The target is shikimate kinase from Actinomycetota: MLERKNIVLIGFMGSGKTVVGRELAKILSYELKDTDSIIEERTKKKIEDIFLQEGEDHFRNIEAQVIDELSSLRKKVISCGGGAILRKENVLVLKETGVLIYLKAPFEVLYDRIKMSTNRPLLKVKEPEQAAKKLLEARQHAYEQVADFSVDVSDRPISEIVSEIEKRVRENS

The starting design is a 68-residue minibinder: MSKIARIKADFMEFARKSEDAEEFDRKFKEAYDALKVESGGNQRVLDTFTELVLMVRFGKGAREGPYR

Here is the predicted structure of the unmutated complex.
């Protein structure tokens, strides 16, 4: 096993990867690295604008480059975008130096968090919700397959989730 | 600009401003179905569109603040 492992948080939108990652990094005296934030800082563009203006493949190439750079570091908590692990190369480099942790919850919990995270009034929409559910269902197996272990993040305080992660990372070292 | 890119851009411009759920549902389905036709049913195109809509309309909640 590699000493000085990184901790990599994966999961769907609304799973709390960055919020959980921030608290975990604080407790471990690690540095939080959010791949989406790094991409936006590097490109000076919002991610949605990269997708719309330059295409998904371009975004995925930048994402892979950022992940490769981060995987060469140590003592980082890496919060990955929801689609990052769909590229096999990303999984390989992240696992080489890190422990991959799937932050999971039922779709209803995740979707409620996504809706509550905006300043906009809640919309009671059906078609985008159904499509989002199908997207999670399509990705759930991949998250479970690549992760070293999963942690349920529904209906739990962040301090309890972080404590479980720290304990299990020590046990799997 | 490709027709797929135009469909996505037009919907995203609408989605950033919309406050009417029934209109949002109708326009989302129209865009989704149009993308399905134009992409030949390419699920990756449809999944990317869905993810973009979530990002544009709802932001990256878990990334940018405490979840509630």
């Amino acid at each position: 096993m590699l000493e000085r492992k990184n901790i990599v948080l994966i999961g769907f939108m609304g799973s709390g990867k960055t919020v959980v990652g921030r608290e975990l990094a604080k407790i471990l005296s690690y540095e939080l690295k959010d791949t989406d934030s790094i991409i936006e800082e590097r490109t000076k563009k919002k991610i949605e604008d990269i997708f719309l203006q330059e295409g998904e493949d371009h975004f995925r190439n930048i994402e892979a480059q950022v992940i490769d750079e981060l995987s060469s570091l140590r003592k980082k908590v890496i919060s990955c975008g929801g689609g990052a692990i769909l590229r096999k190369e990303n999984v390989l480099v992240l696992k080489e130096t890190g422990v991959l942790i799937y932050l999971k919850a039922p779709f209803e919990v995740l979707y409620d968090r996504i809706k509550m995270s905006t300043n906009r009034p809640l919309l009671k929409v059906k078609e985008p919700e159904q499509a989002a559910k199908k997207l999670l269902e399509a990705r759930q197996h991949a998250y479970e397959q690549v992760a070293d272990f999963s942690v349920d993040v529904s209906d739990r305080p962040i301090s309890e989730i972080v404590s479980e992660i720290e304990k299990r990372v020590r046990e799997n070292s | 600009m490709s027709k797929i890119a135009r469909i996505k851009a037009d919907f995203m411009e609408f989605a950033r401003k919309s406050e009417d759920a029934e209109e949002f549902d109708r326009k989302f389905k129209e865009a989704y179905d149009a993308l399905k036709v134009e992409s030949g049913g390419n699920q990756r195109v449809l999944d990317t569109f869905t993810e973009l809509v979530l990002m544009v309309r709802f932001g990256k909640g878990a990334r940018e603040g405490p979840y509630r």

Binder helix 3 runs through the middle of the site, between the target's I47 to R60 region and the helix bearing its A131, A132 and L135. Binder helix 2 lies along target residues L123 to P128, helix 1 reaches target D49 and L52, and the binder's tail passes target D36 and I158. All structures and outcomes here come from computational prediction, with no experimental check. Each candidate is built on, and compared with, the best design so far, which I call the template.

## Candidate 1: E64D

As a result of E64D, predicted affinity is neither gained nor lost. In binder helix 4, E64 has no steady partner, whereas the shorter aspartate rests on target T18 and hydrogen bonds to the backbone of target G16, T18 and V19. These contacts bring no clear benefit, and the template stays.

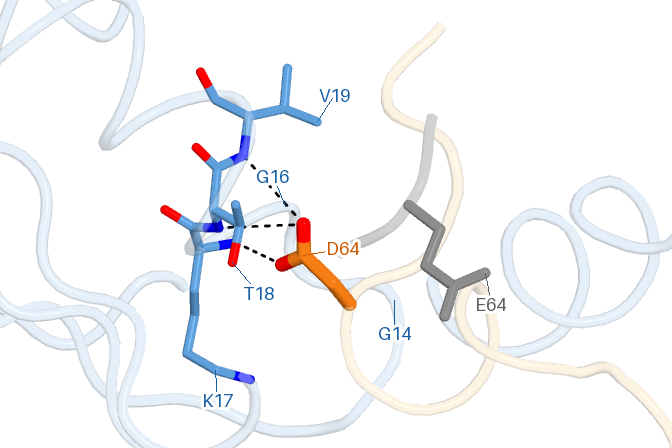
E64D near target G16, T18 and V19, with the old binder laid onto the new pose, the old side chain gray, the new one orange and target residues blue. Only one of the repeated predictions is pictured each time, with dashes for its possible hydrogen bonds; the text follows the consensus of the predictions, so the two can differ.

## Candidate 2: A21V

The A21V variant's modelled affinity is lower than the template's. Alanine in helix 2 sits against target L123; valine instead meets target L122, K124 and V125, and binder D25 stops packing on target K126. The branched side chain may be too bulky to preserve the fit along this loop.

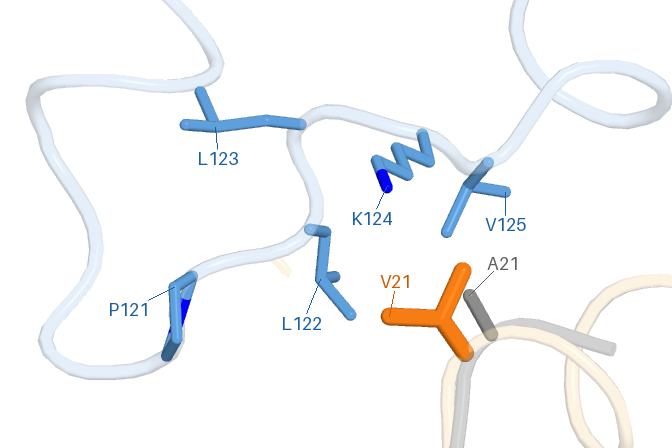
A21V beside target L122, L123, K124 and V125.

## Candidate 3: F58Y

Relative to the template, F58Y is predicted to bind better, and it becomes the new template. Either ring at this helix 3 position lies against target I114, K115 and T118. Elsewhere, binder R63 gains a salt bridge to target E48, while binder L54 leaves target A132. Tyrosine adds a polar hydroxyl, but the local contacts do not explain the gain.

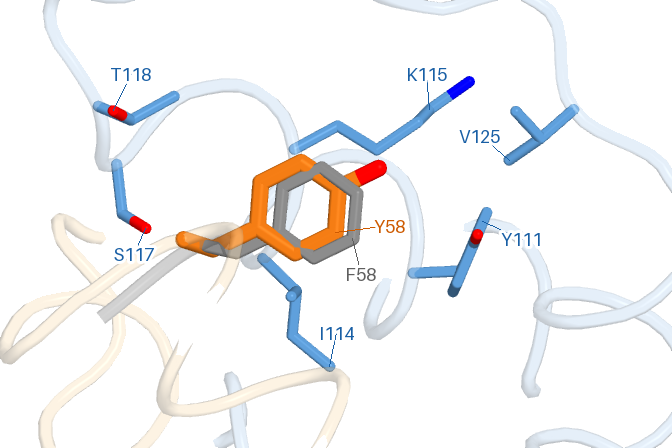
F58Y with target Y111, I114, K115 and T118.

## Candidate 4: D25E/K29V

With D25E/K29V, a great deal of predicted affinity is lost. Binder D25 lies along target V125 to E127 and hydrogen bonds to the backbone of K126 and E127; glutamate keeps only the V125 contact. At binder position 29, valine touches target E127 as lysine did. I suspect aspartate has just the reach for those backbone bonds, though the pair of substitutions cannot be separated.

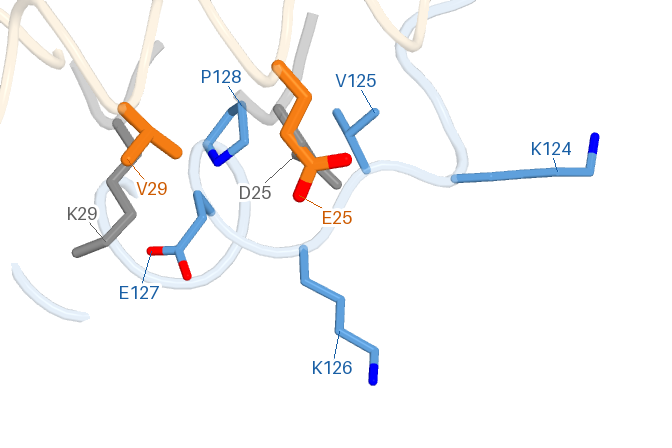
D25E/K29V alongside target V125, K126 and E127.

## Candidate 5: E51R

The E51R variant's computed affinity is far lower than the template's. Glutamate in helix 3 forms salt bridges with target R60 and R139. Arginine still touches target M13, but puts a positive charge beside those same arginines, and binder F24 loses target V125 and P128. Turning attraction into repulsion is the likely cause.

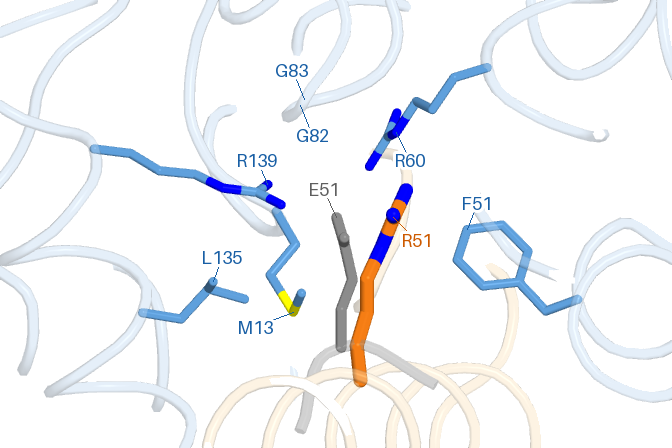
E51R with target M13, R60 and R139.

## Candidate 6: Y58L

Relative to the template, Y58L is expected to bind worse. Tyrosine rests against target I114, K115 and T118, while leucine only grazes this region. Binder R57 also loses its hydrogen bond to the backbone of target P121. Hydrophobic character alone apparently does not replace what the ring provides.

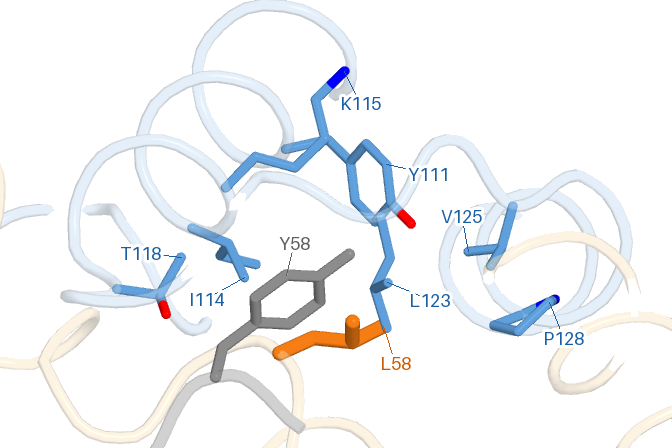
Y58L amid target Y111, I114, K115 and T118.

## Candidate 7: D47F/E64D

As a result of D47F/E64D, predicted affinity is gained, and both substitutions enter the template. In helix 3, D47 touches target L135; phenylalanine spreads over target K134, L135 and A138, a sensible match for their aliphatic carbons. Binder E64, here resting on target T18, sits near the like-charged target D34. Aspartate sheds that pairing and hydrogen bonds to the target backbone from G16 to V19. The earlier neutral result for E64D hints that F47 matters more, but that was on another template, and D47F is not tested alone.

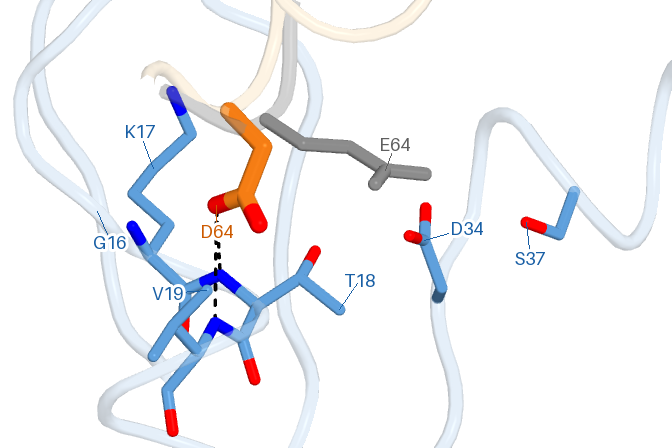
E64D with target G16, K17, T18, V19 and D34.

## Candidate 8: T50I

The T50I variant's modelled affinity falls far below the template's. Threonine in helix 3 sits against target A131 and A132. Isoleucine keeps these and reaches target L135, while binder F47 loses target K134. A larger side chain may wedge the helices apart where the alanines allow a close approach, or the hydroxyl may be missed.

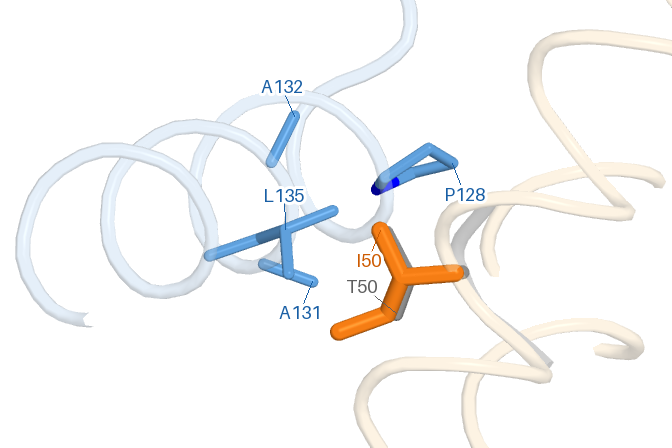
T50I facing target A131, A132 and L135.

## Candidate 9: M12Y

Relative to the template, M12Y is predicted to bind worse. Both side chains reach target L52 from helix 1, but with tyrosine, binder E19, A21 and R57 lose their respective contacts with target R120, L123 and P121. Perhaps the rigid ring nudges the binder where flexible methionine can adapt.

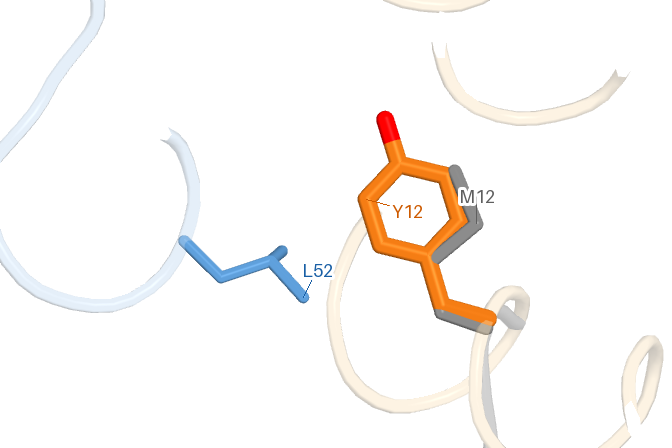
M12Y next to target L52.

## Candidate 10: F28L

F28L brings a large loss of predicted affinity. From helix 2, phenylalanine covers target E127, P128 and A131, whereas leucine meets target V125 and P128. Binder R16 and S18 also lose their backbone hydrogen bonds to target R120. The broad ring seems to seat this helix in a way the smaller leucine cannot.

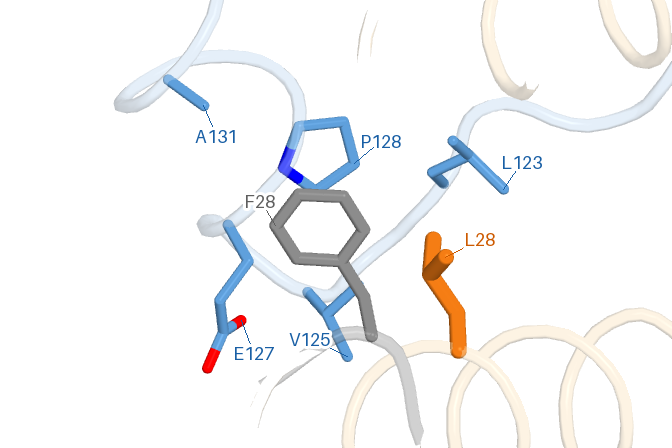
F28L with target V125, E127, P128 and A131.

## Candidate 11: Y58D

The Y58D variant's computed affinity is about the same as the template's, so tyrosine stays. Aspartate gives up the packing on target I114, K115 and T118 and the backbone hydrogen bond to target S117, and merely brushes target N119. Contacts along binder helix 2 shift too. This is surprising after leucine, and the contacts do not account for it; evidently a ring is not indispensable here.

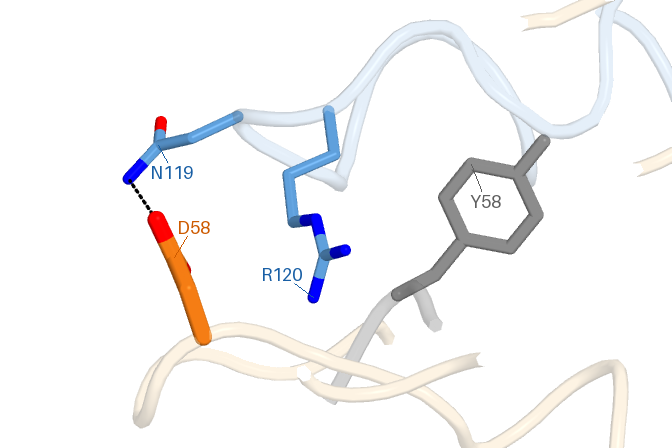
Y58D near target N119 and R120, with the old binder laid onto the new pose.

## Candidate 12: R57L

Relative to the template, R57L is expected to bind better, and it is carried forward. This helix 3 arginine lies against target R120 and L123 and hydrogen bonds to the backbone of target P121, but its charge sits close to that of R120. Leucine instead meets target P128, as binder V53 now does, and binder L54 settles on target A132. Relief of repulsion and added nonpolar packing plausibly outweigh the lost polar contacts, which include binder E19's salt bridge to target R120.

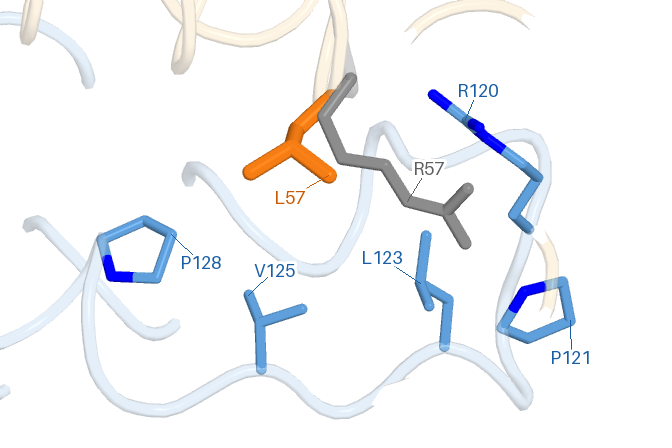
R57L with target R120, P121, L123 and P128.

## Candidate 13: Y32F

As a result of Y32F, predicted affinity is essentially unchanged, and the template stands. Tyrosine in helix 2 only skims target A131 and K134, and phenylalanine skims A131. The hydroxyl appears to contribute little at this edge of the site.

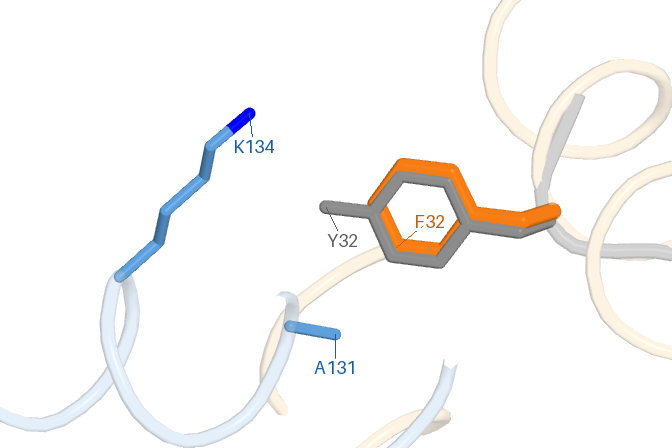
Y32F near target A131 and K134.

## Candidate 14: K8L

The K8L variant's modelled affinity is lower than the template's. Neither side chain in helix 1 makes more than glancing contact with target L52, so the local picture offers no explanation. Farther off, binder A21 loses target L123 and K124, and binder L52 loses target L52, suggesting an indirect effect on the pose.

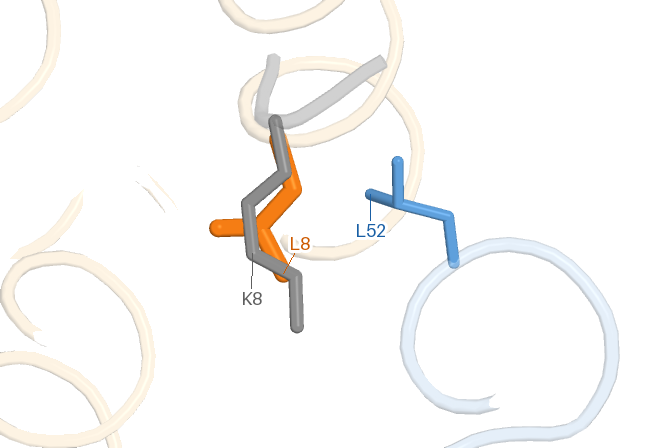
K8L near target L52.

## Candidate 15: M12P/G61Q

Relative to the template, M12P/G61Q is predicted to bind far worse. Proline still touches target L52, as methionine did, but lacks the backbone NH needed within helix 1. In helix 4, G61 hydrogen bonds through its backbone to target S117, which glutamine hardly reaches. Either a distorted helix or the loss of glycine's close approach could be responsible.

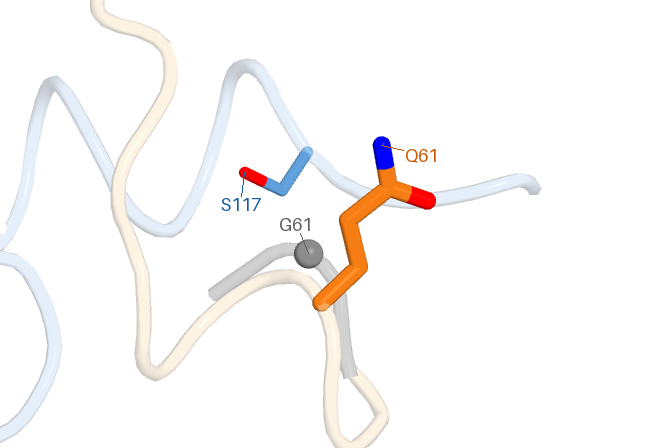
G61Q beside target S117.

## Candidate 16: E51I

As a result of E51I, predicted affinity is lost. Isoleucine preserves glutamate's contact with target L135 but cannot form salt bridges with target R60 and R139, and binder Y67 leaves target R113 and I158. Removing the charge costs less than reversing it did on an earlier template, consistent with an electrostatic role for this position.

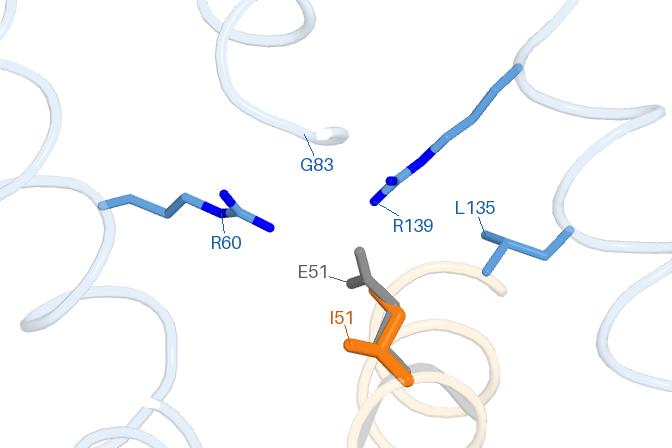
E51I with target R60, L135 and R139.

## Candidate 17: F47Y

The F47Y variant's computed affinity roughly matches the template's, and phenylalanine is retained. Both rings lie on target L135 and A138, and the hydroxyl finds no new partner. The ring's face seems to be what this patch uses.

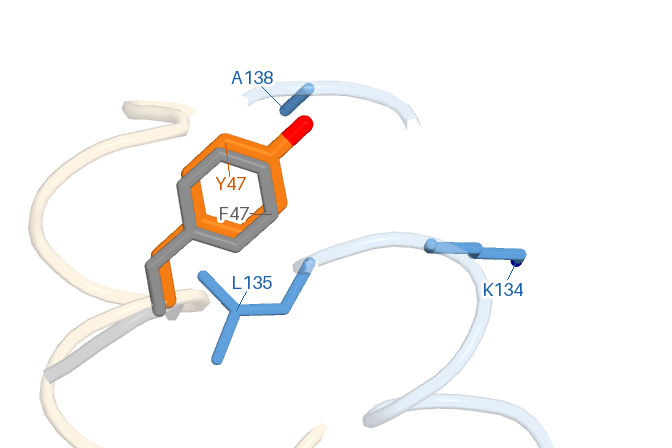
F47Y against target K134, L135 and A138.

## Candidate 18: T50S

Relative to the template, T50S is expected to bind far worse. Threonine touches target A131 and A132, but serine, a methyl group smaller, keeps only A131. A hydroxyl alone is therefore not enough. Taken with isoleucine, this suggests a snug spot that tolerates neither more bulk nor less.

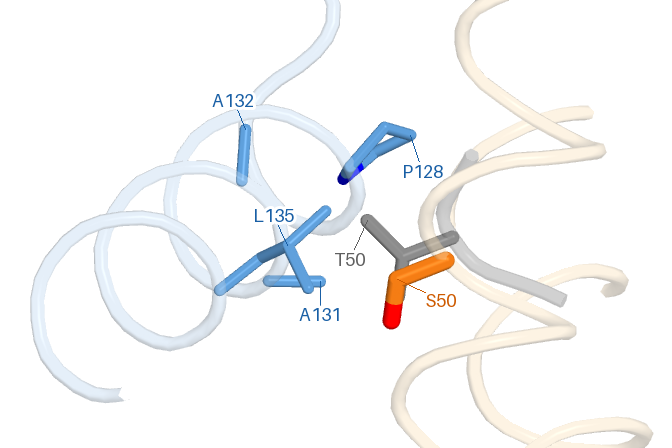
T50S facing target A131 and A132.

## What this target wants

The best design is candidate 12, which carries D47F/R57L/F58Y/E64D and is predicted to bind far better than the start, with a confidently modelled interface: MSKIARIKADFMEFARKSEDAEEFDRKFKEAYDALKVESGGNQRVLFTFTELVLMVLYGKGARDGPYR

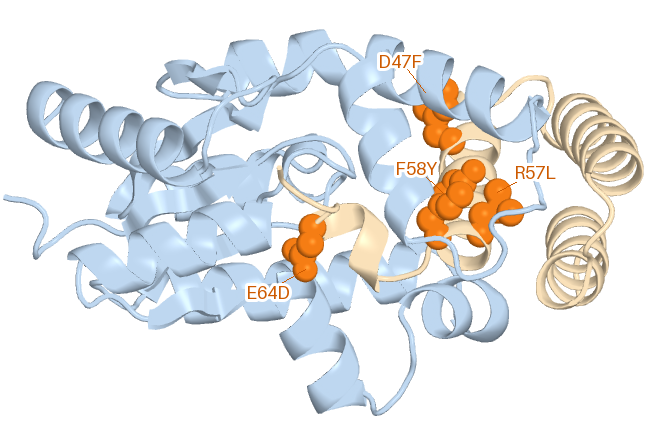
The whole final complex, with the target pale blue, the binder pale orange and side chains that differ from the start as orange spheres.

The predictions favor an interface carried by binder helix 3, with an acidic E51 facing target R60 and R139 and a closely fitted T50 against target A131 and A132. Around these, they favor leucine at binder position 57, against target P128, and probably a ring at 47, either phenylalanine or tyrosine, over target L135 and A138. Tyrosine is preferred at binder position 58, where it finally packs on target I114, K115 and T118 and hydrogen bonds to target Y111, although aspartate does about as well. Binder D64 meets target T18, but has no demonstrated benefit of its own.

Along binder helix 2, the predictions favor a small A21 beside the target loop, an aromatic F28 over target P128 and A131, and probably the short D25 for bonding to the backbone of target K126 and E127. In binder helix 1, they favor keeping K8 and the flexible M12.

The things to avoid are positive charge beside the target's arginines, a change of size at binder position 50, extra bulk at 21 and leucine in place of the rings at 28 or 58. Proline at binder position 12 and glutamine at 61 are disfavored at least in combination.